Scientist: The target is 2-iminobutanoate/2-iminopropanoate deaminase, or possibly one domain of it, and the binder is a 64-residue minibinder.

Target sequence: MSPKRIISTPLAPQPIGPYSQAVQVGNTVYLSGQIGMNVRTNEMVTGPIRDEAQQAFTNMKAVVEASGAKMSDVVKVNIFIRNFNDFPAINDVMKEFFQSPFPARSTVGVAELPKNARVEIESIVVIE

Starting binder: QVQFSPDMSREEKIQMVQQQQRQVNRALRELKEAAKGSGGVSEEDIEFYRRVMRKLNEQLRALQ

Modelled complex:
């Protein structure tokens, strides 16, 4: 039975509740969702949605790398957005963090996200 | 600071901290490179990464 390994990095926002930034079991890493919170100030990035999305993906990348993986090891991304009008901008930002072949993806509209975020991103990594 | 799993050996904890040190060094180098190329650099961001590195160094010493 593969034990759980807690993944932790000071380069992504610290958990503010009963969760870990990611948990690894065997070769699979399950990441908590990331919102566009600046890791230094612990404040949400304001302004254009592109800036908020970029911070969210940056936070996710920090956790991916903390697991010993690369962004190319991400196999699934779930994107939660409050307004689908933001989808084209968020999609453009995602292209800055991934290259073909792209991970599997779901995008879902939600009523609310923590800290009044406009986007939250969670992922699954498989390390070979 | 890095959080450890209960089952980790001392050597695994050391490797995890050292991996984080490498990640912080890379982030700091990239930030300094960006400052050379275009806009100014946030001194607050540089000091943040330095504080993170100091805490990682403390964790590593505690493991040795």

What is the site like?

Colleague: It includes the target's N-terminal stretch from Ile6 to Leu11, a helix bearing Ala62, Glu65 and Ala66, and a loop with Val39 and Arg40. The binder's opening loop runs along the N-terminal stretch, its first helix spans that stretch and the target helix, and its second helix meets target Pro10, Leu11, Val39 and Arg40. All structures and binding effects here are inferred by computation, not observed.

Scientist: Each round modifies the best design so far, which we call the reference. What does M8A/Q20N do to the starting binder?

Colleague: The predicted effect is strongly positive. In the binder's first helix, Gln20 hydrogen-bonds to and rests against target Thr9. The shorter Asn20 does both and adds a bond to the backbone of target Ser8, while binder Gln19 and Gln23 gain contacts with target Ala66. M8A removes only a glancing touch on target Arg5. A better-placed amide may explain the gain, though neither substitution is isolated. Both enter the reference.

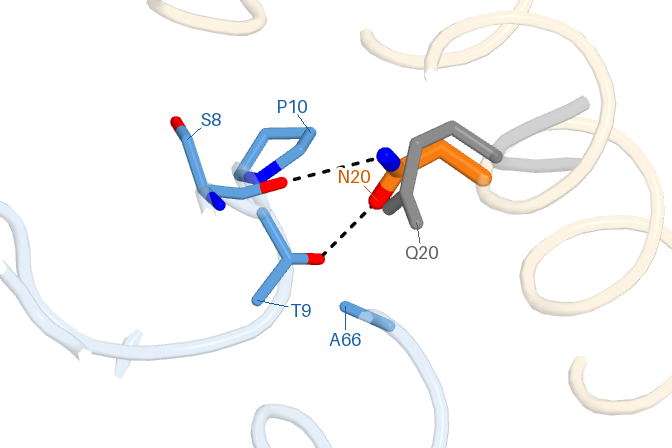
Q20N near target Ser8, Thr9, Pro10 and Ala66, with the old side chain gray, the new one orange and target residues blue. The close-ups each come from a single predicted structure, whose polar contacts are dashed; the description keeps to bonds found in a majority of the models.

Scientist: How does V2I/F48W fare?

Colleague: It underperforms in silico. Binder Ile2 lies more firmly against target Ser8 and Pro10 than valine does. In the second helix, Trp48 keeps phenylalanine's contacts with target Val39 and Arg40 and also reaches Leu11. However, binder Gln19, Asn20 and Gln23 each lose some packing, so the added bulk may shift the first helix.

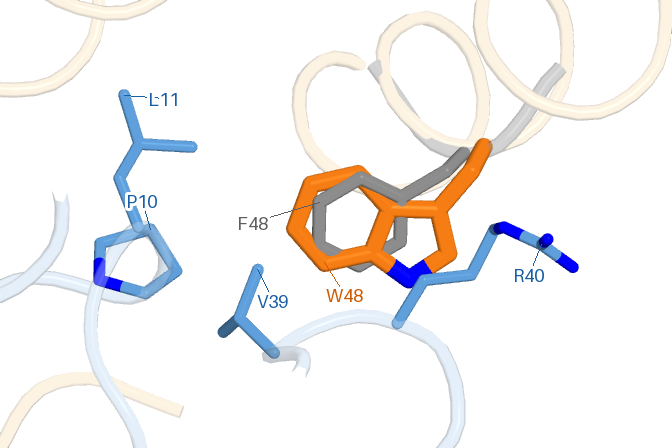
F48W beside target Pro10, Leu11, Val39 and Arg40.

Scientist: And S5L/N20I?

Colleague: That pair is predicted to be strongly deleterious. Binder Leu5 trades serine's hydrogen bond to the target Ile6 backbone for packing against Lys4 and Ile6. Binder Ile20 touches target Pro10 and Ala66 but cannot make asparagine's bonds to Ser8 and Thr9. Nonpolar contact seems a poor replacement for these hydrogen bonds.

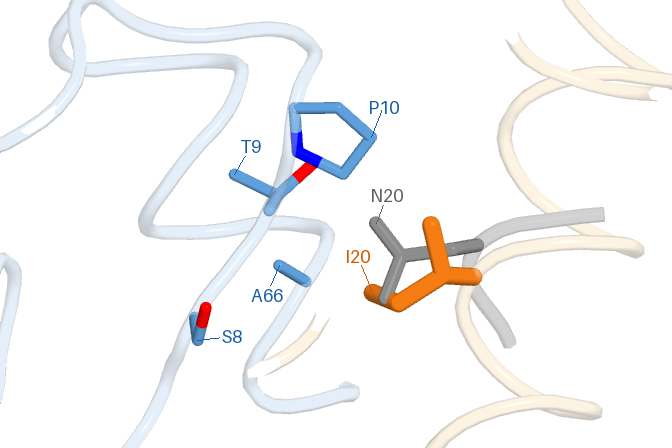
N20I with target Ser8, Thr9, Pro10 and Ala66.

Scientist: What happens with F48W/K55D?

Colleague: The predicted effect is negative. Binder position 55 has no stable target contact as either lysine or aspartate. Trp48 again adds target Leu11 to its partners, while binder Asn20 loses its hydrogen bond and packing with target Thr9. Both tryptophan variants disturb the first helix, suggesting that the ring is too large, though each carries another substitution.

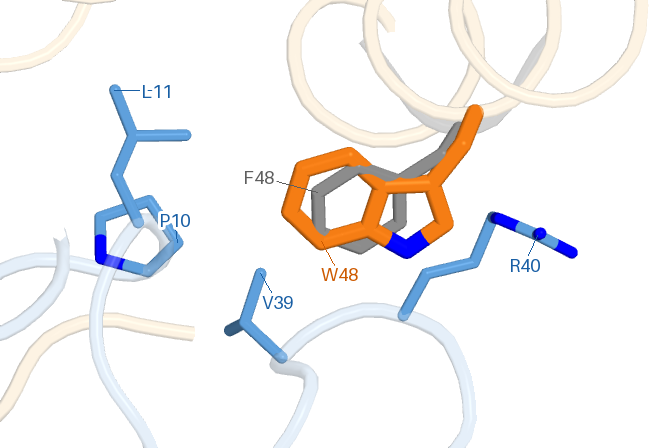
F48W among target Pro10, Leu11, Val39 and Arg40.

Scientist: What about V2I/Q3E, in the opening loop?

Colleague: It is inferior by the score. Binder Ile2 covers target Ser8, Thr9 and Pro10, a stretch valine only skims. Binder Glu3 keeps the backbone hydrogen bond to target Ser8 but loses glutamine's packing there. The first helix also sheds packing against target Thr9, Glu65 and Ala66, which may outweigh what isoleucine adds.

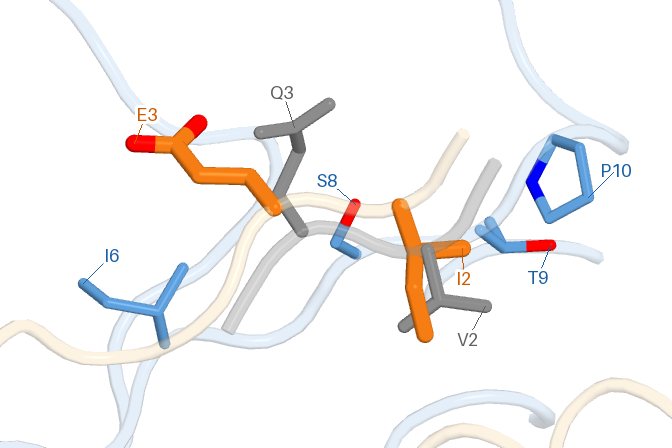
V2I/Q3E alongside target Ile6, Ser8, Thr9 and Pro10.

Scientist: How does M16F/E44Q compare with the reference?

Colleague: It underperforms by a wide margin in silico. Binder Met16 only brushes the target's N-terminal stretch, whereas Phe16 presses against its Arg5, Ile7 and Ser8. Binder Gln44 keeps glutamate's packing on target Arg40 and adds a hydrogen bond. Yet binder Asn20 loses its bond to target Ser8 and its packing on Thr9. Perhaps the rigid ring, one helical turn away, displaces it.

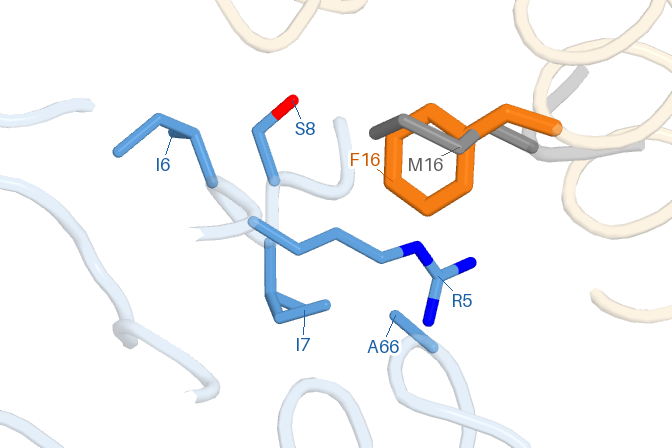
M16F with target Arg5, Ile6, Ile7, Ser8 and Ala66.

Scientist: What comes of S5K/V24F?

Colleague: A large negative effect is predicted. In the reference, binder Ser5 bonds to the target Ile6 backbone, and binder Val24 sits against target Leu11. The variant cannot be placed reliably on the target, so its contacts are unknown. Both replacements are larger, making crowding one possibility.

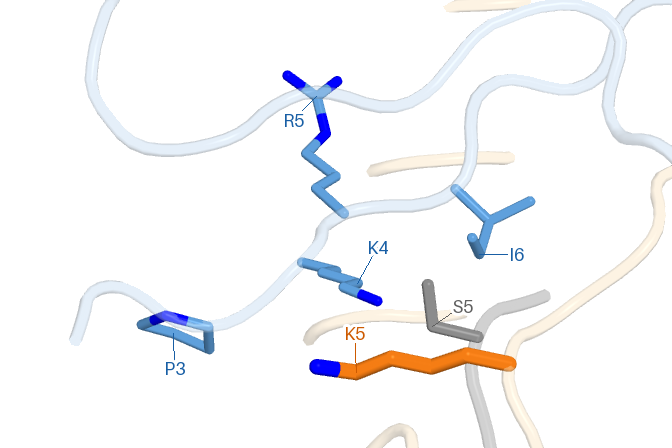
S5K near target Pro3, Lys4, Arg5 and Ile6.

Scientist: And E44Y/V52M, on the second helix?

Colleague: That variant is far inferior by the score. The original Glu44 leans on target Arg40, and binder Val52 on target Pro10. A compact valine may suit the proline ring better than a long methionine, but the new arrangement is too uncertain to support a structural explanation.

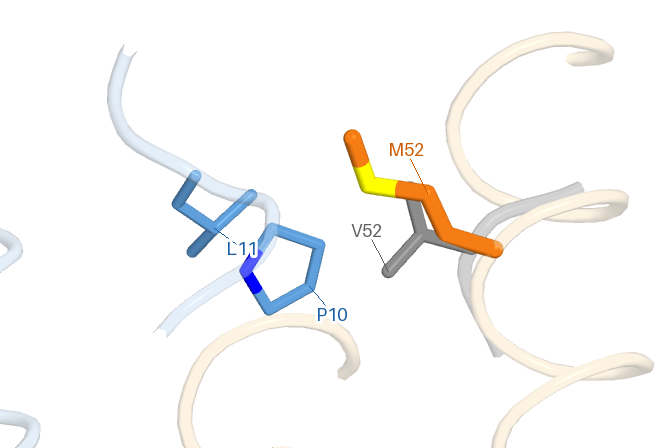
V52M beside target Pro10 and Leu11.

Scientist: What does the round with Q1S/R26M show?

Colleague: It is predicted to be deleterious. The binder's first residue grazes target Ser8, Pro10 and Gln14 either way. Binder Arg26, however, forms a salt bridge with target Glu65, and uncharged Met26 finds no lasting contact. Losing that charge pair is the likelier cause.

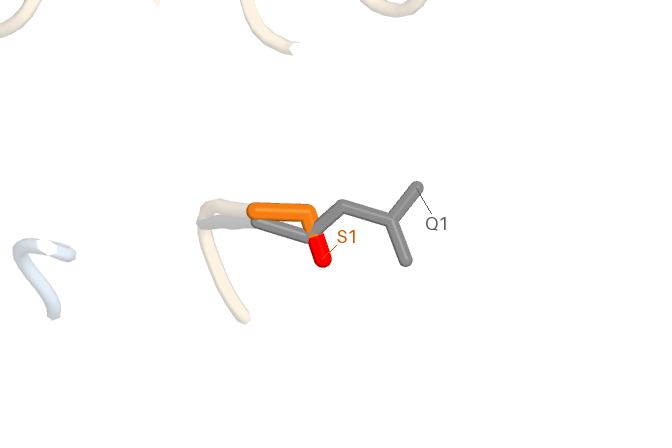
Q1S, with no target residue near enough to be drawn.

Scientist: How about Q1H/Q19K?

Colleague: This pair underperforms the reference in silico. Binder His1 retains only a faint touch on target Gln14. Binder Gln19 bonds to the backbone of target Glu65 and packs against Ala66, whereas Lys19 merely skims Ala66, Ser67 and Gly68. Binder Gln23 also loses contacts with that helix, so an amide at position 19 may help seat the binder there.

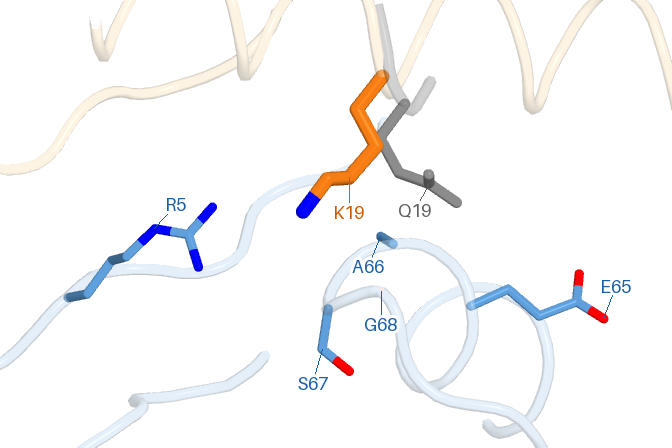
Q19K near target Arg5, Glu65, Ala66, Ser67 and Gly68.

Scientist: What is the result of Q23K/Y49W?

Colleague: The predicted effect is strongly negative. Binder Gln23 contacts target Leu11, Glu65 and Ala66 and bonds to the backbones of Ala62 and Ala66. Binder Tyr49 also meets target Leu11. A new charge and a larger ring may be hard to fit around that leucine, but there is no dependable pose to confirm it.

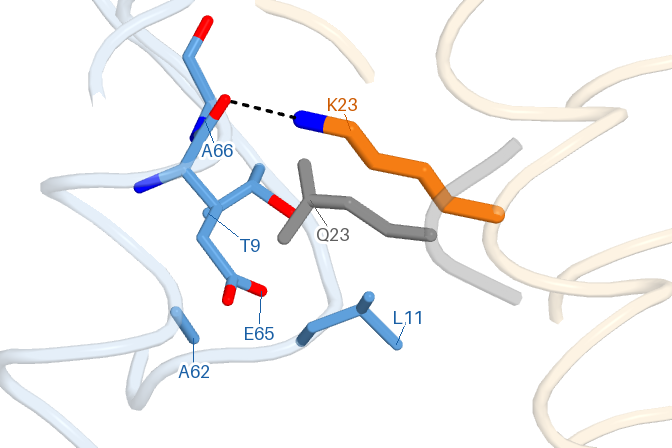
Q23K with target Thr9, Leu11, Ala62, Glu65 and Ala66.

Scientist: And Q23W/F48I?

Colleague: By the score, it is much inferior. It replaces the binder amide facing the target helix with a bulky ring, and removes the binder ring lying on target Val39 and Arg40. Either could spoil the fit, and the prediction leaves the new contacts unresolved.

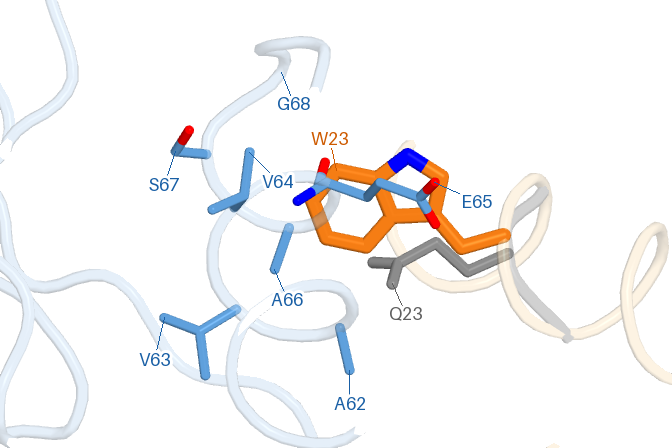
Q23W, with the variant laid onto the earlier design's pose, beside target residues Ala62 through Gly68.

Scientist: Where does Q3S/Q23Y stand?

Colleague: It is predicted to be highly deleterious. Binder Ser3 preserves the backbone bond to target Ser8 but not glutamine's packing. Binder Tyr23 lies against target Leu11, Ala62 and Glu65, without the former bonds to the helix backbone. Binder Val2, Met16 and Gln19 gain contacts, so the packing alone doesn't explain the drop. An aromatic ring may be too bulky at position 23.

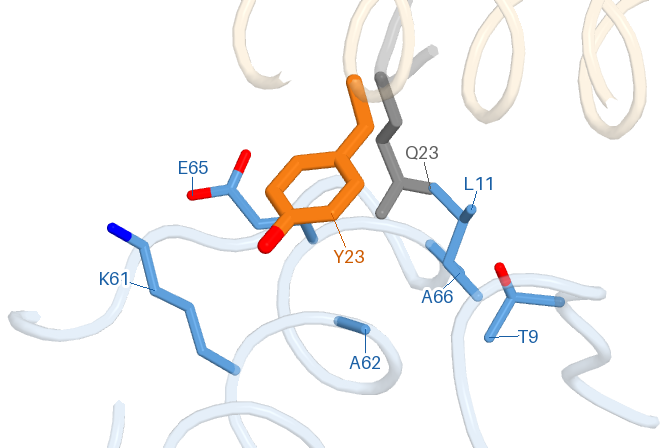
Q23Y among target Thr9, Leu11, Lys61, Ala62, Glu65 and Ala66.

Scientist: What does E44D/F48Q do?

Colleague: It underperforms heavily in silico. Binder Glu44 and Phe48 both rest on target Arg40, and the ring also covers target Val39. The variant has no trustworthy placement, though a polar glutamine would plausibly cover that valine less well.

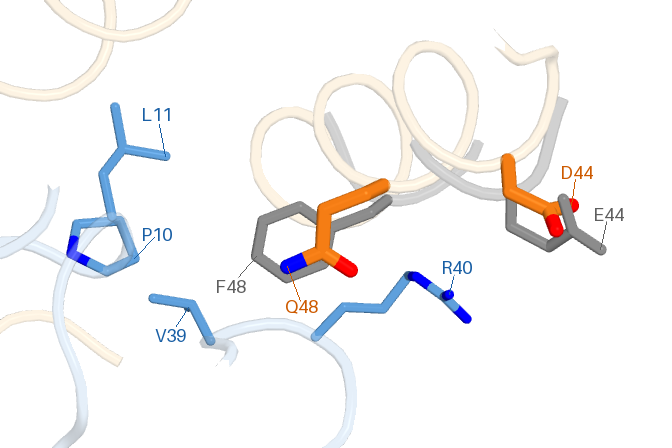
E44D/F48Q near target Pro10, Leu11, Val39 and Arg40.

Scientist: And E44W/F48V, at the same positions?

Colleague: Here too the predicted effect is large and negative. It is unclear where this binder sits, or whether any packing on target Val39 and Arg40 survives. A ring at binder position 44 apparently cannot stand in for the one removed at 48.

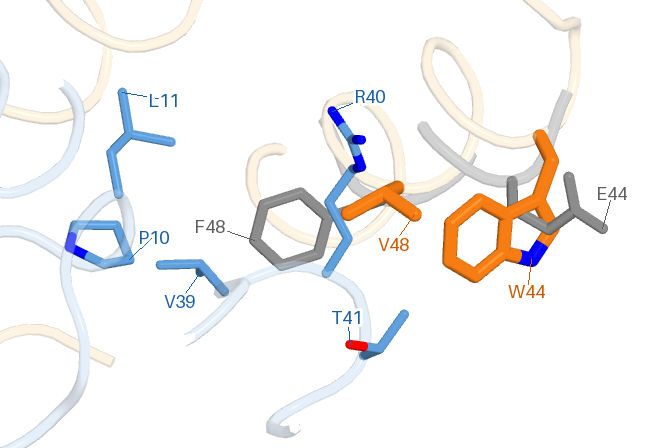
E44W/F48V with target Pro10, Leu11, Val39, Arg40 and Thr41.

Scientist: How does Q3S/S5D turn out?

Colleague: It is inferior to the reference by the score. Binder Ser3 now hardly reaches target Ser8, where glutamine has packing and a backbone bond. Binder Asp5 touches target Ile6 but lacks serine's bond to its backbone. The opening loop thus loses hydrogen bonds that probably hold it along the target.

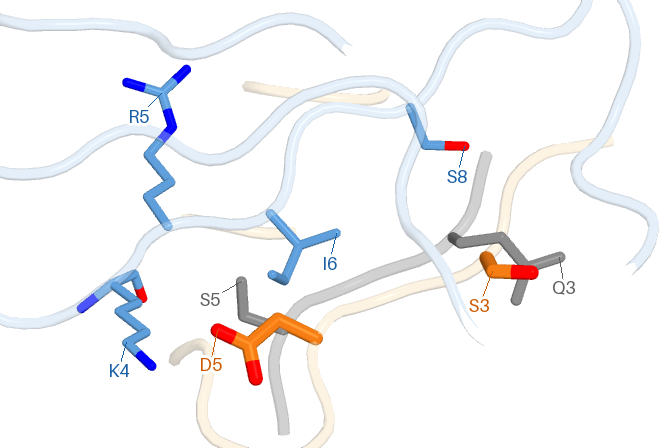
Q3S/S5D alongside target Lys4, Arg5, Ile6 and Ser8.

Scientist: What about Q23L/E44K?

Colleague: It is predicted to be beneficial. Binder Leu23 gives up glutamine's hydrogen bonds and its contact with target Leu11, but still packs against Glu65 and Ala66. Binder Lys44 lies on target Arg40 as glutamate does, despite the reversed charge. Binder Met16 gains packing on target Ile7, and binder Asn20 on target Pro10. Leucine may let the first helix settle more snugly, but the credit can't be assigned to either substitution. Both join the reference.

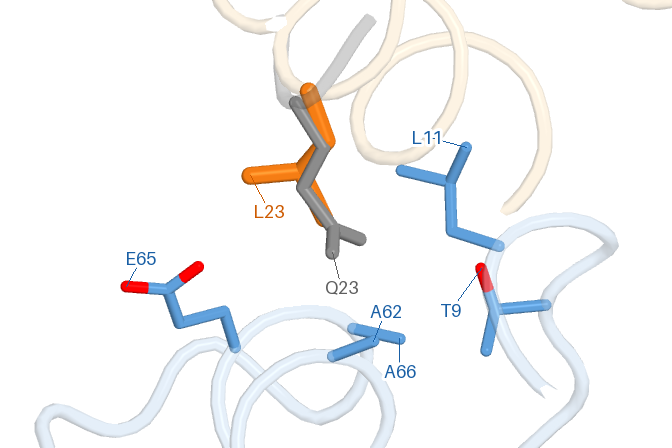
Q23L beside target Thr9, Leu11, Ala62, Glu65 and Ala66.

Scientist: What does N20L/D45F do to that reference?

Colleague: The predicted effect is strongly negative. Binder Asn20 bonds to target Ser8 and Thr9, and binder Asp45 forms a salt bridge with target Arg40. No reliable pose emerges for the variant, but neither hydrophobic side chain could make those polar interactions, which may explain the result.

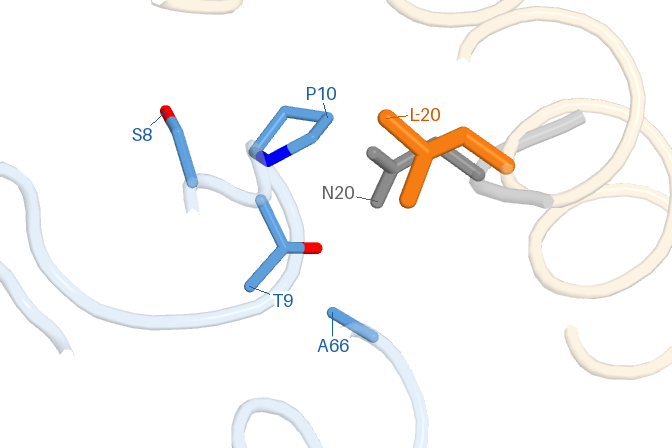
N20L near target Ser8, Thr9, Pro10 and Ala66.

Scientist: Which design is best overall?

Colleague: The one carrying M8A/Q20N/Q23L/E44K. It far outperforms the starting binder in silico, and its interface is predicted with confidence.

Its sequence: QVQFSPDASREEKIQMVQQNQRLVNRALRELKEAAKGSGGVSEKDIEFYRRVMRKLNEQLRALQ

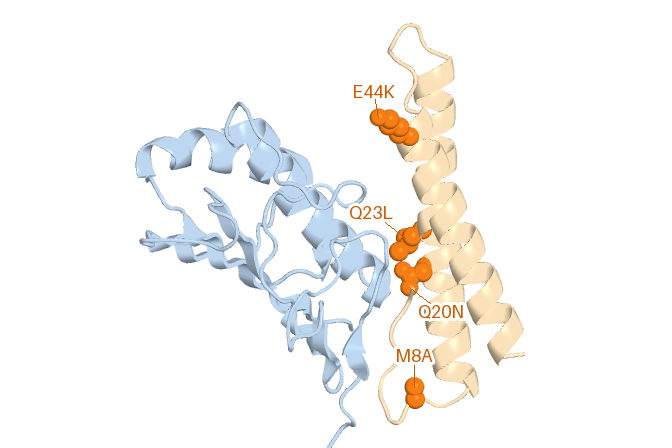
The whole final complex, with the target pale blue, the binder pale orange and side chains that differ from the start as orange spheres.

Scientist: So what does this target want from a binder?

Colleague: Along the target's N-terminal stretch, the predictions favor short polar side chains: binder Asn20 for target Ser8 and Thr9, and binder Ser5 for the target Ile6 backbone, supported by the backbone bond from binder Gln3. Facing target Glu65 and Ala66, they favor an amide at binder position 19, a medium-sized leucine at 23 and a salt-bridging arginine at 26.

At target Val39 and Arg40, the favored design has binder Phe48 covering both, Asp45 pairing with the arginine and Lys44 lying beside it. Binder Val24 and Tyr49 supply hydrophobic cover for target Leu11, as binder Val52 does for target Pro10.

The predictions disfavor designs with hydrophobic replacements at binder position 20, aromatics or lysine at 23, any of the tested alternatives to Phe48, or a lost salt bridge. Because the substitutions come in pairs, each single-position preference is an inference. Overall, they argue against adding bulk for extra contact when it costs the first helix its fit.